This document concerns the Competence protein TfoX from unclassified Treponema, possibly one domain of it, and nanobody designs against it.

Target, TfoX: MTSVRDLANIGSVVAAELESVGIETAEELRALGSVRAGIVLKANHFHVCASKLYGLEGAIRGVRWHDIPEDERRRLRRELEGFGGDSQG

Starting nanobody, numbered sequentially along the chain as shown: QVQLVESGGGLVRTGGSLRLSCAASGSTSPYKRFKWYRQAPGLQREWIATINRGPINLYASSVEGRFTGSRENEETVYLYLNNLEPEDTAVYYCEVTLEDTGETYWGQGTQVTVSS

Modelled complex:
Amino acid sequence: MTSVRDLANIGSVVAAELESVGIETAEELRALGSVRAGIVLKANHFHVCASKLYGLEGAIRGVRWHDIPEDERRRLRRELEGFGGDSQG
Amino acid sequence: QVQLVESGGGLVRTGGSLRLSCAASGSTSPYKRFKWYRQAPGLQREWIATINRGPINLYASSVEGRFTGSRENEETVYLYLNNLEPEDTAVYYCEVTLEDTGETYWGQGTQVTVSS
């Protein structure tokens, strides 16, 4: 199993956040999906900006997040907003 | 020594439901989180659910909406399997993580078989 800490686009801060909510491996992140991972992070009071969401998706795809097409990036942001509100305390 | 025992597996028809349970024992430290995995014949073990201490559980997209995890108490969790399909046939495993050490332990697995 490959740790989320070993994924491109995932820095140490984001890796720790993922681990703290139980997303520990690349397989788990891929099976959950970037949008659902973002929802879970927000529900656990972590800030999830657009670049963080794109980083999660880039890690899942194995590409740099800049290489994700703009229309797909926009779709990801809409999905995150559509599944739940931003939980900010 | 920490021990996990899964139970509740069995044979069901397509569309049926089962409740799996996982009971941990033998630790003096709290159990941080439980995870459910499954392994179908000839396939690699697949993560399907994480039951955290808090109210938010995680599910693989393949089972989202059909499987629901819950925590009965500190040592026991359930996984409710609904709308089962033949593709859900697998041995289901539970894993627990200890809070103080980060060590993980696995159960022996429980067989779920879904027939047409």

Every structure here, and every effect on binding, is computed rather than measured, and whether any of these designs really binds is unknown.

## Variant 1: I56V + L58Q

If I56V + L58Q goes ahead, the starting nanobody, which is the best design so far, is predicted to remain much the better binder of the target. Both residues sit in CDR2. In the starting design, I56 lies against the target's V40 and A43, while L58 covers G22 and V40. The variant has no reliably modelled position on the target, so its new contacts cannot be read. A likely factor is polarity: glutamine puts an amide where leucine met a greasy surface. Valine stays hydrophobic but is smaller than isoleucine. The two changes come together, so their shares are unknown, and the starting design is kept.

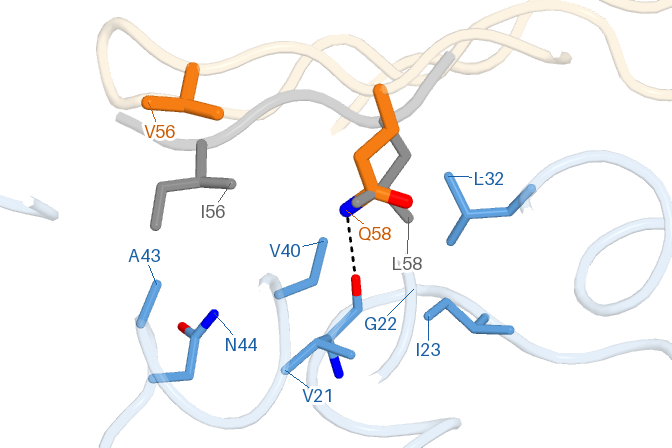
Close-up of I56V + L58Q, with the old side chains in gray, the new ones in orange and target residues including G22, V40 and A43 in blue. These views use one predicted model apiece and draw its polar contacts as dashes; a bond that most other predictions lack is treated as absent in the text.

## Variant 2: R33F + N52L

Change: R33F + N52L. Predicted effect on the binder's hold on the target: much looser. R33, in CDR1, hydrogen-bonds through its side chain to the backbone of the target's E19 and rests on G22. N52, in CDR2, makes a similar side-chain hydrogen bond to the backbone of V21. Neither phenylalanine nor leucine can form such a bond with its side chain, which probably contributes to the decline. The model cannot settle on a binding position for this variant, so what replaces the old contacts is unclear. The starting design stays in place.

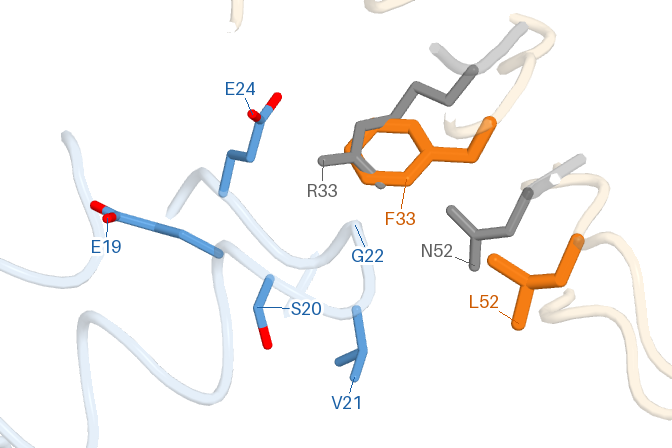
Close-up of R33F + N52L beside the target's E19, V21 and G22.

## Variant 3: R33K + T50A + Y59Q

Predicted binding by the R33K + T50A + Y59Q variant falls far short of that of the best design so far. At position 33 in CDR1, lysine keeps the positive charge of arginine but offers a smaller hydrogen-bonding group. The other two changes are in CDR2, at residues with only marginal contacts: T50 grazes the target's G22, and Y59 grazes L32. Alanine shortens the first, and glutamine replaces an aromatic ring with a polar chain at the second. No dependable pose emerges, so the contacts do not show which change does the damage. The starting design carries forward again.

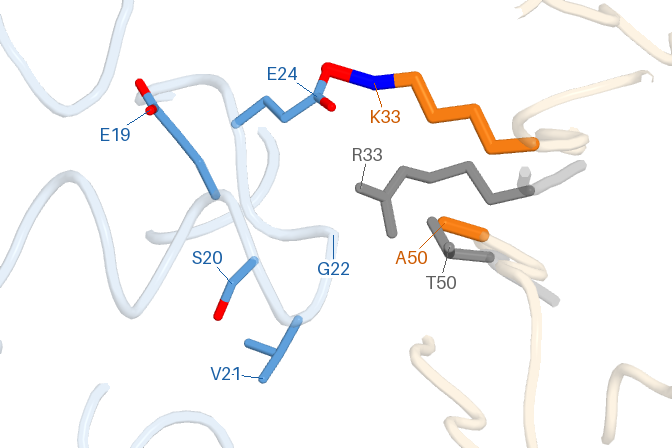
Close-up of R33K + T50A near the target's E19, G22 and E24.

## Variant 4: R33K + K35F

If the binder undergoes R33K + K35F, its complex with the target is expected to form much less readily. Both positions are in CDR1. R33 holds the E19 backbone and touches G22, as before. K35 forms salt bridges with two acidic target residues, E24 and E28. Phenylalanine carries no charge and cannot form them, so losing this pairing is a plausible reason for the drop, although R33K changes at the same time. The variant's own placement is too uncertain to supply new contacts. The starting design remains the one to build on.

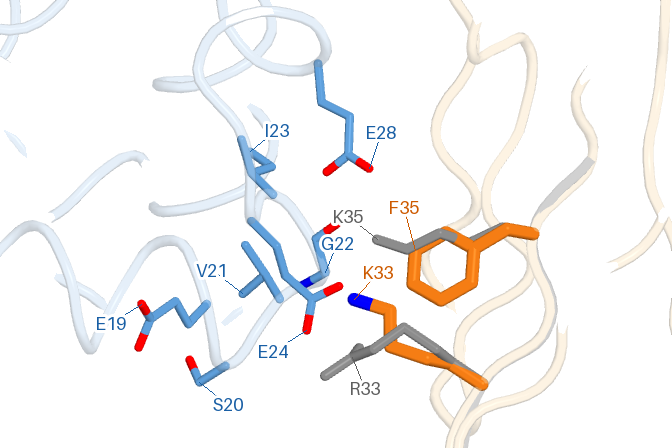
Close-up of R33K + K35F, with the variant laid onto the earlier design's pose, near the target's E19, E24 and E28.

## Variant 5: R33F + T50Y

The model suggests that R33F + T50Y leaves affinity for the target much lower than before. R33F again removes the charged side chain that hydrogen-bonds to the E19 backbone. T50Y puts a large aromatic ring in CDR2, where the small threonine only just reaches the target's G22. Loss of arginine's polar contact, crowding from tyrosine, or both may be responsible. The pair cannot be separated, and the modelled complex is not trustworthy enough to decide. The starting design is still the best so far.

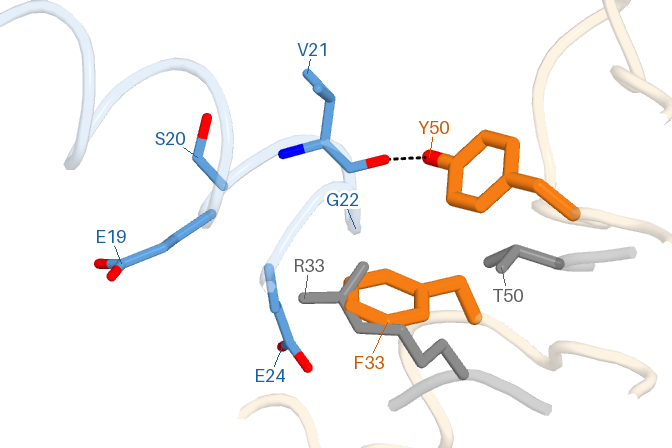
Close-up of R33F + T50Y beside the target's E19, V21 and G22.

## Variant 6: R33F + L58I + L98V

If R33F + L58I + L98V goes ahead, the best design so far is predicted to stay the better binder of the target. Here the complex can be read. F33 lies against the target's V21, G22 and E24, but the hydrogen bond to the E19 backbone is gone. I58 keeps V40 and exchanges G22 for I23, while the neighboring I56 loses its contact with V40. Position 98, in CDR3, has no steady target contact with either residue. The added contacts of the ring apparently do not make up for what is lost, though three changes share the result. The starting design is retained.

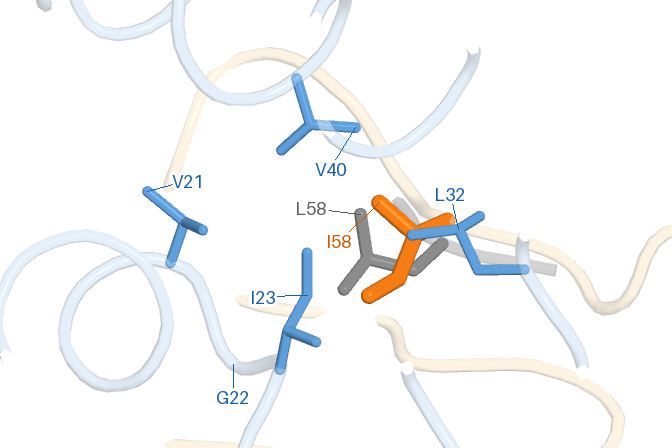
Close-up of L58I near the target's G22, I23 and V40.

## Variant 7: N52Q + P55L

Change: N52Q + P55L. Predicted effect on the binder's hold on the target: tighter. Both residues are in CDR2. Glutamine is one carbon longer than asparagine but has the same amide group, and Q52 keeps the side-chain hydrogen bond to the backbone of the target's V21. P55 has no steady contact in the starting design, whereas L55 rests on V21. Elsewhere, the binder's A60 gains a contact with A31. Extra hydrophobic contact from leucine is a reasonable explanation, but the two changes are not tested apart. This variant replaces the starting design as the best so far.

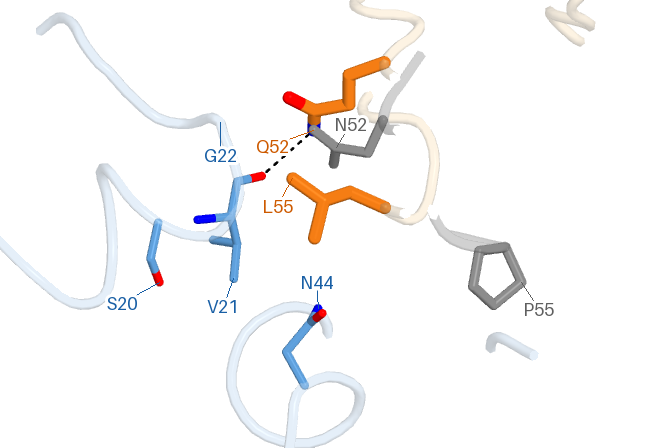
Close-up of N52Q + P55L near the target's S20, V21 and N44.

## Variant 8: Q52Y + I56K + L58D

Predicted binding by the Q52Y + I56K + L58D variant trails that of the best design so far by a wide margin. All three changes fall in CDR2. Before them, Q52 bonds to the V21 backbone, I56 lies on V40, and L58 covers G22, I23 and V40. Lysine and aspartate put charges where two hydrophobic side chains had met a largely nonpolar surface, a probable source of the loss. Q52Y also exchanges an amide for a bulky ring. Without a confident modelled complex, the individual effects stay unresolved. The N52Q + P55L design is kept.

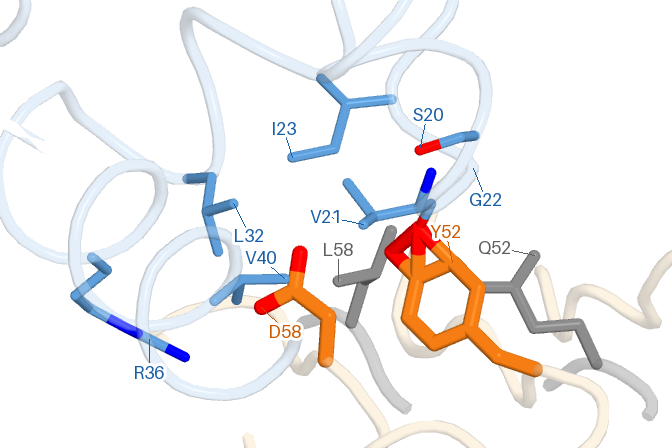
Close-up of Q52Y + L58D near the target's V21, G22, I23 and V40.

## Variant 9: L55Y

If the binder undergoes L55Y, its complex with the target is predicted to form less readily. This is a single change, so the result belongs to position 55. Y55 touches more of the target than L55 did, reaching S20 and N44 as well as V21, and Q52 gains a hydrogen bond to the backbone of S20. A60 loses its contact with A31. On contacts alone the outcome is not explained; the larger, partly polar ring may simply fit this spot less well than leucine. The best design so far keeps L55.

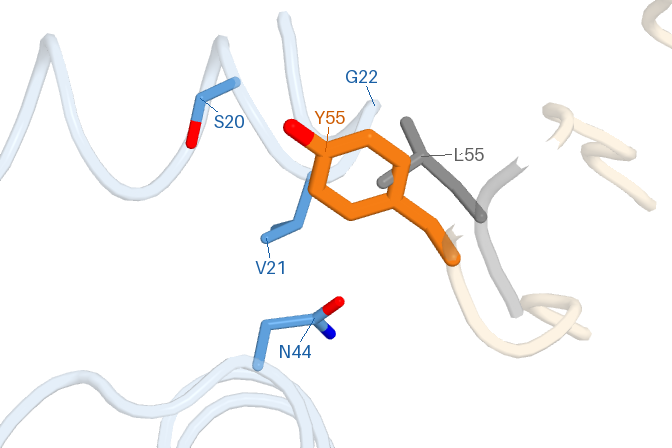
Close-up of L55Y near the target's S20, V21 and N44.

## Variant 10: Q52L + I56V

The model suggests that Q52L + I56V leaves affinity for the target lower than before. L52 meets G22 but cannot replace glutamine's side-chain hydrogen bond to the V21 backbone. V56 no longer has a steady contact, where I56 had touched V40. Other contacts shift too: L55 leaves V21 and A60 leaves A31, while R33 gains contact with E24. The loss of both a polar bond and hydrophobic contact probably matters, without showing which change leads. The design with Q52 and I56 carries on.

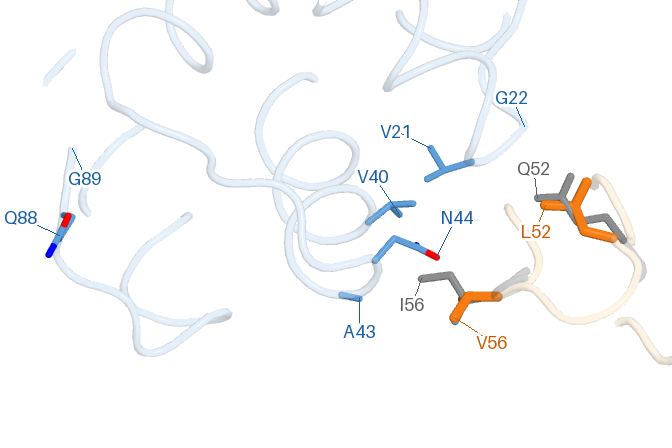
Close-up of Q52L + I56V near the target's V21, G22, V40 and A43.

## Variant 11: Q52R

If Q52R goes ahead, the best design so far is predicted to be matched as a binder of the target. Arginine loses the hydrogen bond that Q52 makes to the V21 backbone, and only grazes E19, S20, G22 and E24. A60 also loses A31. Arginine's positive charge near the acidic E19 and E24 may offset some of this loss. Since this is a single change, it shows that the glutamine bond is not indispensable in the model. With no predicted gain, Q52 stays.

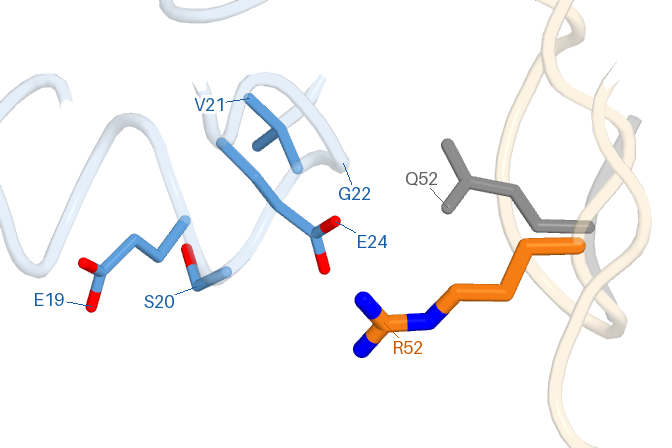
Close-up of Q52R near the target's E19, V21, G22 and E24.

## Variant 12: L55A + Y59L

Change: L55A + Y59L. Predicted effect on the binder's hold on the target: neither tighter nor looser. Although alanine is much smaller than leucine, A55 still touches V21. L59, like Y59 before it, only grazes L32. Q52 gains a hydrogen bond to the S20 backbone, while A60 gives up A31. The retained hydrophobic contact at 55 fits a neutral result, but opposing effects from the two changes could also cancel. The best design so far is unchanged, with L55 and Y59.

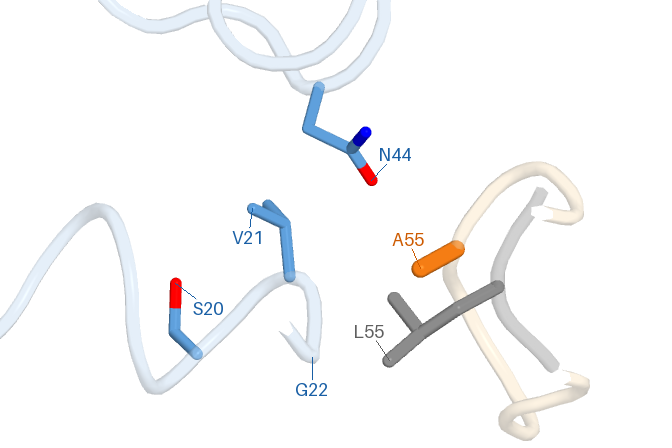
Close-up of L55A near the target's S20, V21 and N44.

## Variant 13: Y59F

Predicted binding by the Y59F variant surpasses that of the best design so far. The change removes only tyrosine's hydroxyl group and keeps the aromatic ring. Position 59, in CDR2, remains at the edge of the interface, grazing L32 both before and after, and A60 loses its contact with A31. The contacts therefore do not account for the gain. One possibility is that the hydroxyl, which makes no hydrogen bond to the target, is better absent. As a single change, Y59F can be credited with the improvement, and it joins the best design.

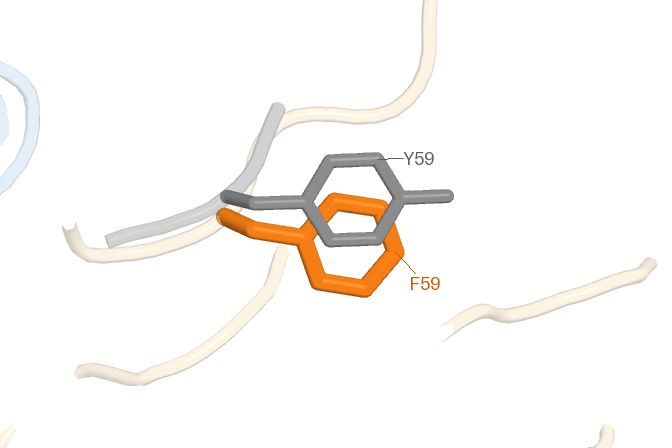
Close-up of Y59F, with no target residue close enough to be drawn.

## Variant 14: T28D + E103K

If the binder undergoes T28D + E103K, its complex with the target is expected to form as readily as before. T28 is in CDR1 and E103 in CDR3, and neither has a steady target contact. The replacements, D28 and K103, have none either. The first adds a negative charge and the second turns a negative charge positive, yet both appear too remote to matter much. The Y59F design continues without them.

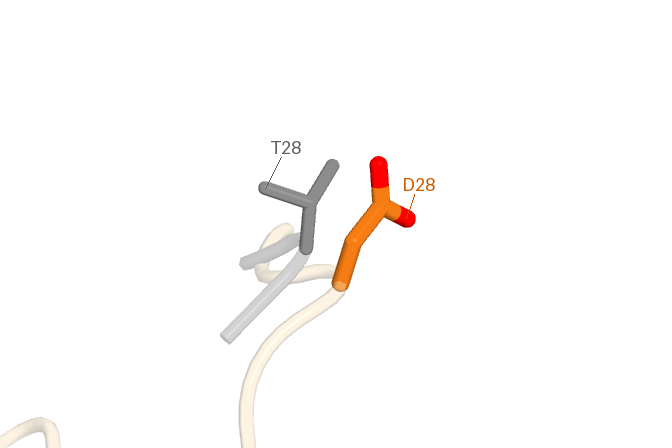
Close-up of T28D, with no target residue close enough to be drawn.

## Variant 15: I56L + G102N + E103K

The model suggests that I56L + G102N + E103K leaves affinity for the target where it was. In the best design so far, I56 has only marginal contact with A43, N44 and Q88. L56 instead rests on V40. Leucine and isoleucine are similar in size and both hydrophobic, which suits a neutral result. The CDR3 residues N102 and K103 make no steady contact, like those they replace. None of the three changes is carried forward.

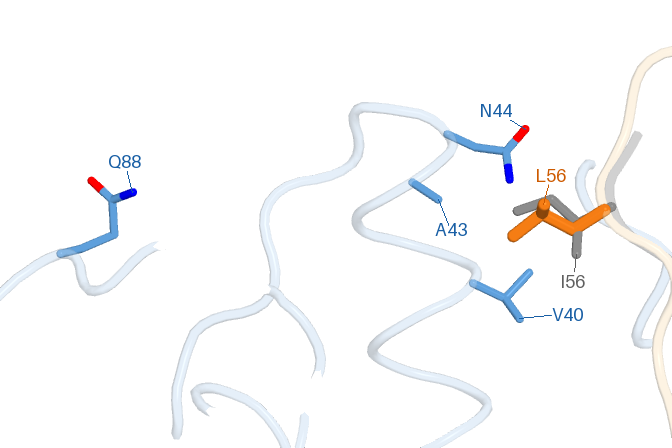
Close-up of I56L near the target's V40, A43, N44 and Q88.

## Variant 16: I56V + F59H

If I56V + F59H goes ahead, the best design so far is predicted to remain the better binder of the target. V56 loses even the marginal contacts of I56. H59 still grazes L32, but histidine is more polar than phenylalanine. Q52, though unchanged, loses its hydrogen bond to the V21 backbone. Less hydrophobic reach at 56 and more polarity at 59 are both plausible causes, and they cannot be told apart here. I56 and F59 stay.

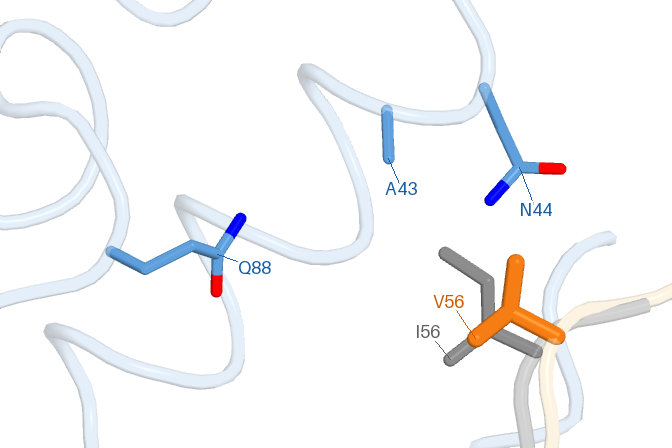
Close-up of I56V near the target's A43, N44 and Q88.

## Variant 17: S29G + I56L + L98P

Change: S29G + I56L + L98P. Predicted effect on the binder's hold on the target: tighter. L56 still only grazes A43 and N44. Position 29 in CDR1 and position 98 in CDR3 have no steady target contact before or after. The visible gain is at the unchanged R33, which now hydrogen-bonds to the E19 backbone and rests on G22. That stronger anchoring may underlie the improvement, but which of the three changes brings it about is unknown. All three enter the best design.

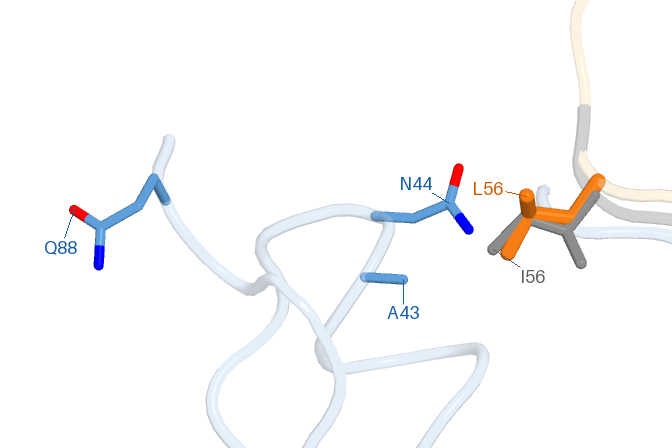
Close-up of I56L near the target's A43, N44 and Q88.

## The best design overall

The S29G + I56L + L98P variant is the overall best, and is predicted to bind far better than the starting nanobody. It also carries N52Q, P55L and Y59F.

Final nanobody: QVQLVESGGGLVRTGGSLRLSCAASGSTGPYKRFKWYRQAPGLQREWIATIQRGLLNLFASSVEGRFTGSRENEETVYLYLNNLEPEDTAVYYCEVTPEDTGETYWGQGTQVTVSS

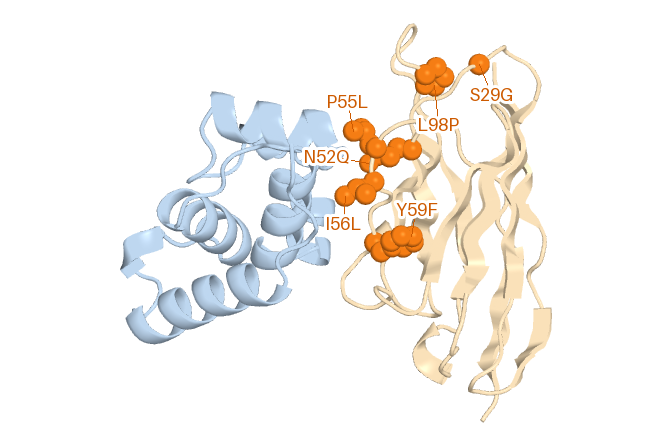
The whole final complex, with the target in pale blue, the binder in pale orange and the side chains that differ from the start as orange spheres.

## What this target wants from a binder

The predictions favor positive charge in CDR1. In the final model, R33 bonds to the E19 backbone, touches G22 and pairs with E24, while K35 pairs with E24 and E28. Every variant that changes R33 to phenylalanine or lysine is predicted to do worse, but always alongside other changes. K35F is tried only once, together with R33K.

In CDR2, position 58 favors leucine against G22 and V40. Variants with glutamine, aspartate or isoleucine there all fare worse, again in combination. Position 56 favors isoleucine or leucine, and combinations containing valine or lysine do poorly. At 55, leucine suits the surface near V21, alanine appears tolerable, and tyrosine alone is unfavorable. At 52, glutamine can bond to the V21 backbone and arginine alone does equally well, whereas combinations with leucine or tyrosine decline. At 59, phenylalanine alone improves on tyrosine, and combinations with glutamine or histidine do worse.

The framework also contributes, though it is never varied: W47 covers E27, E28, A31 and L32, S61 bonds to the A31 backbone, and E64 pairs with R36. The predictions favor keeping these, matching charge with opposite charge, and avoiding polar or charged side chains over the hydrophobic patch around V40.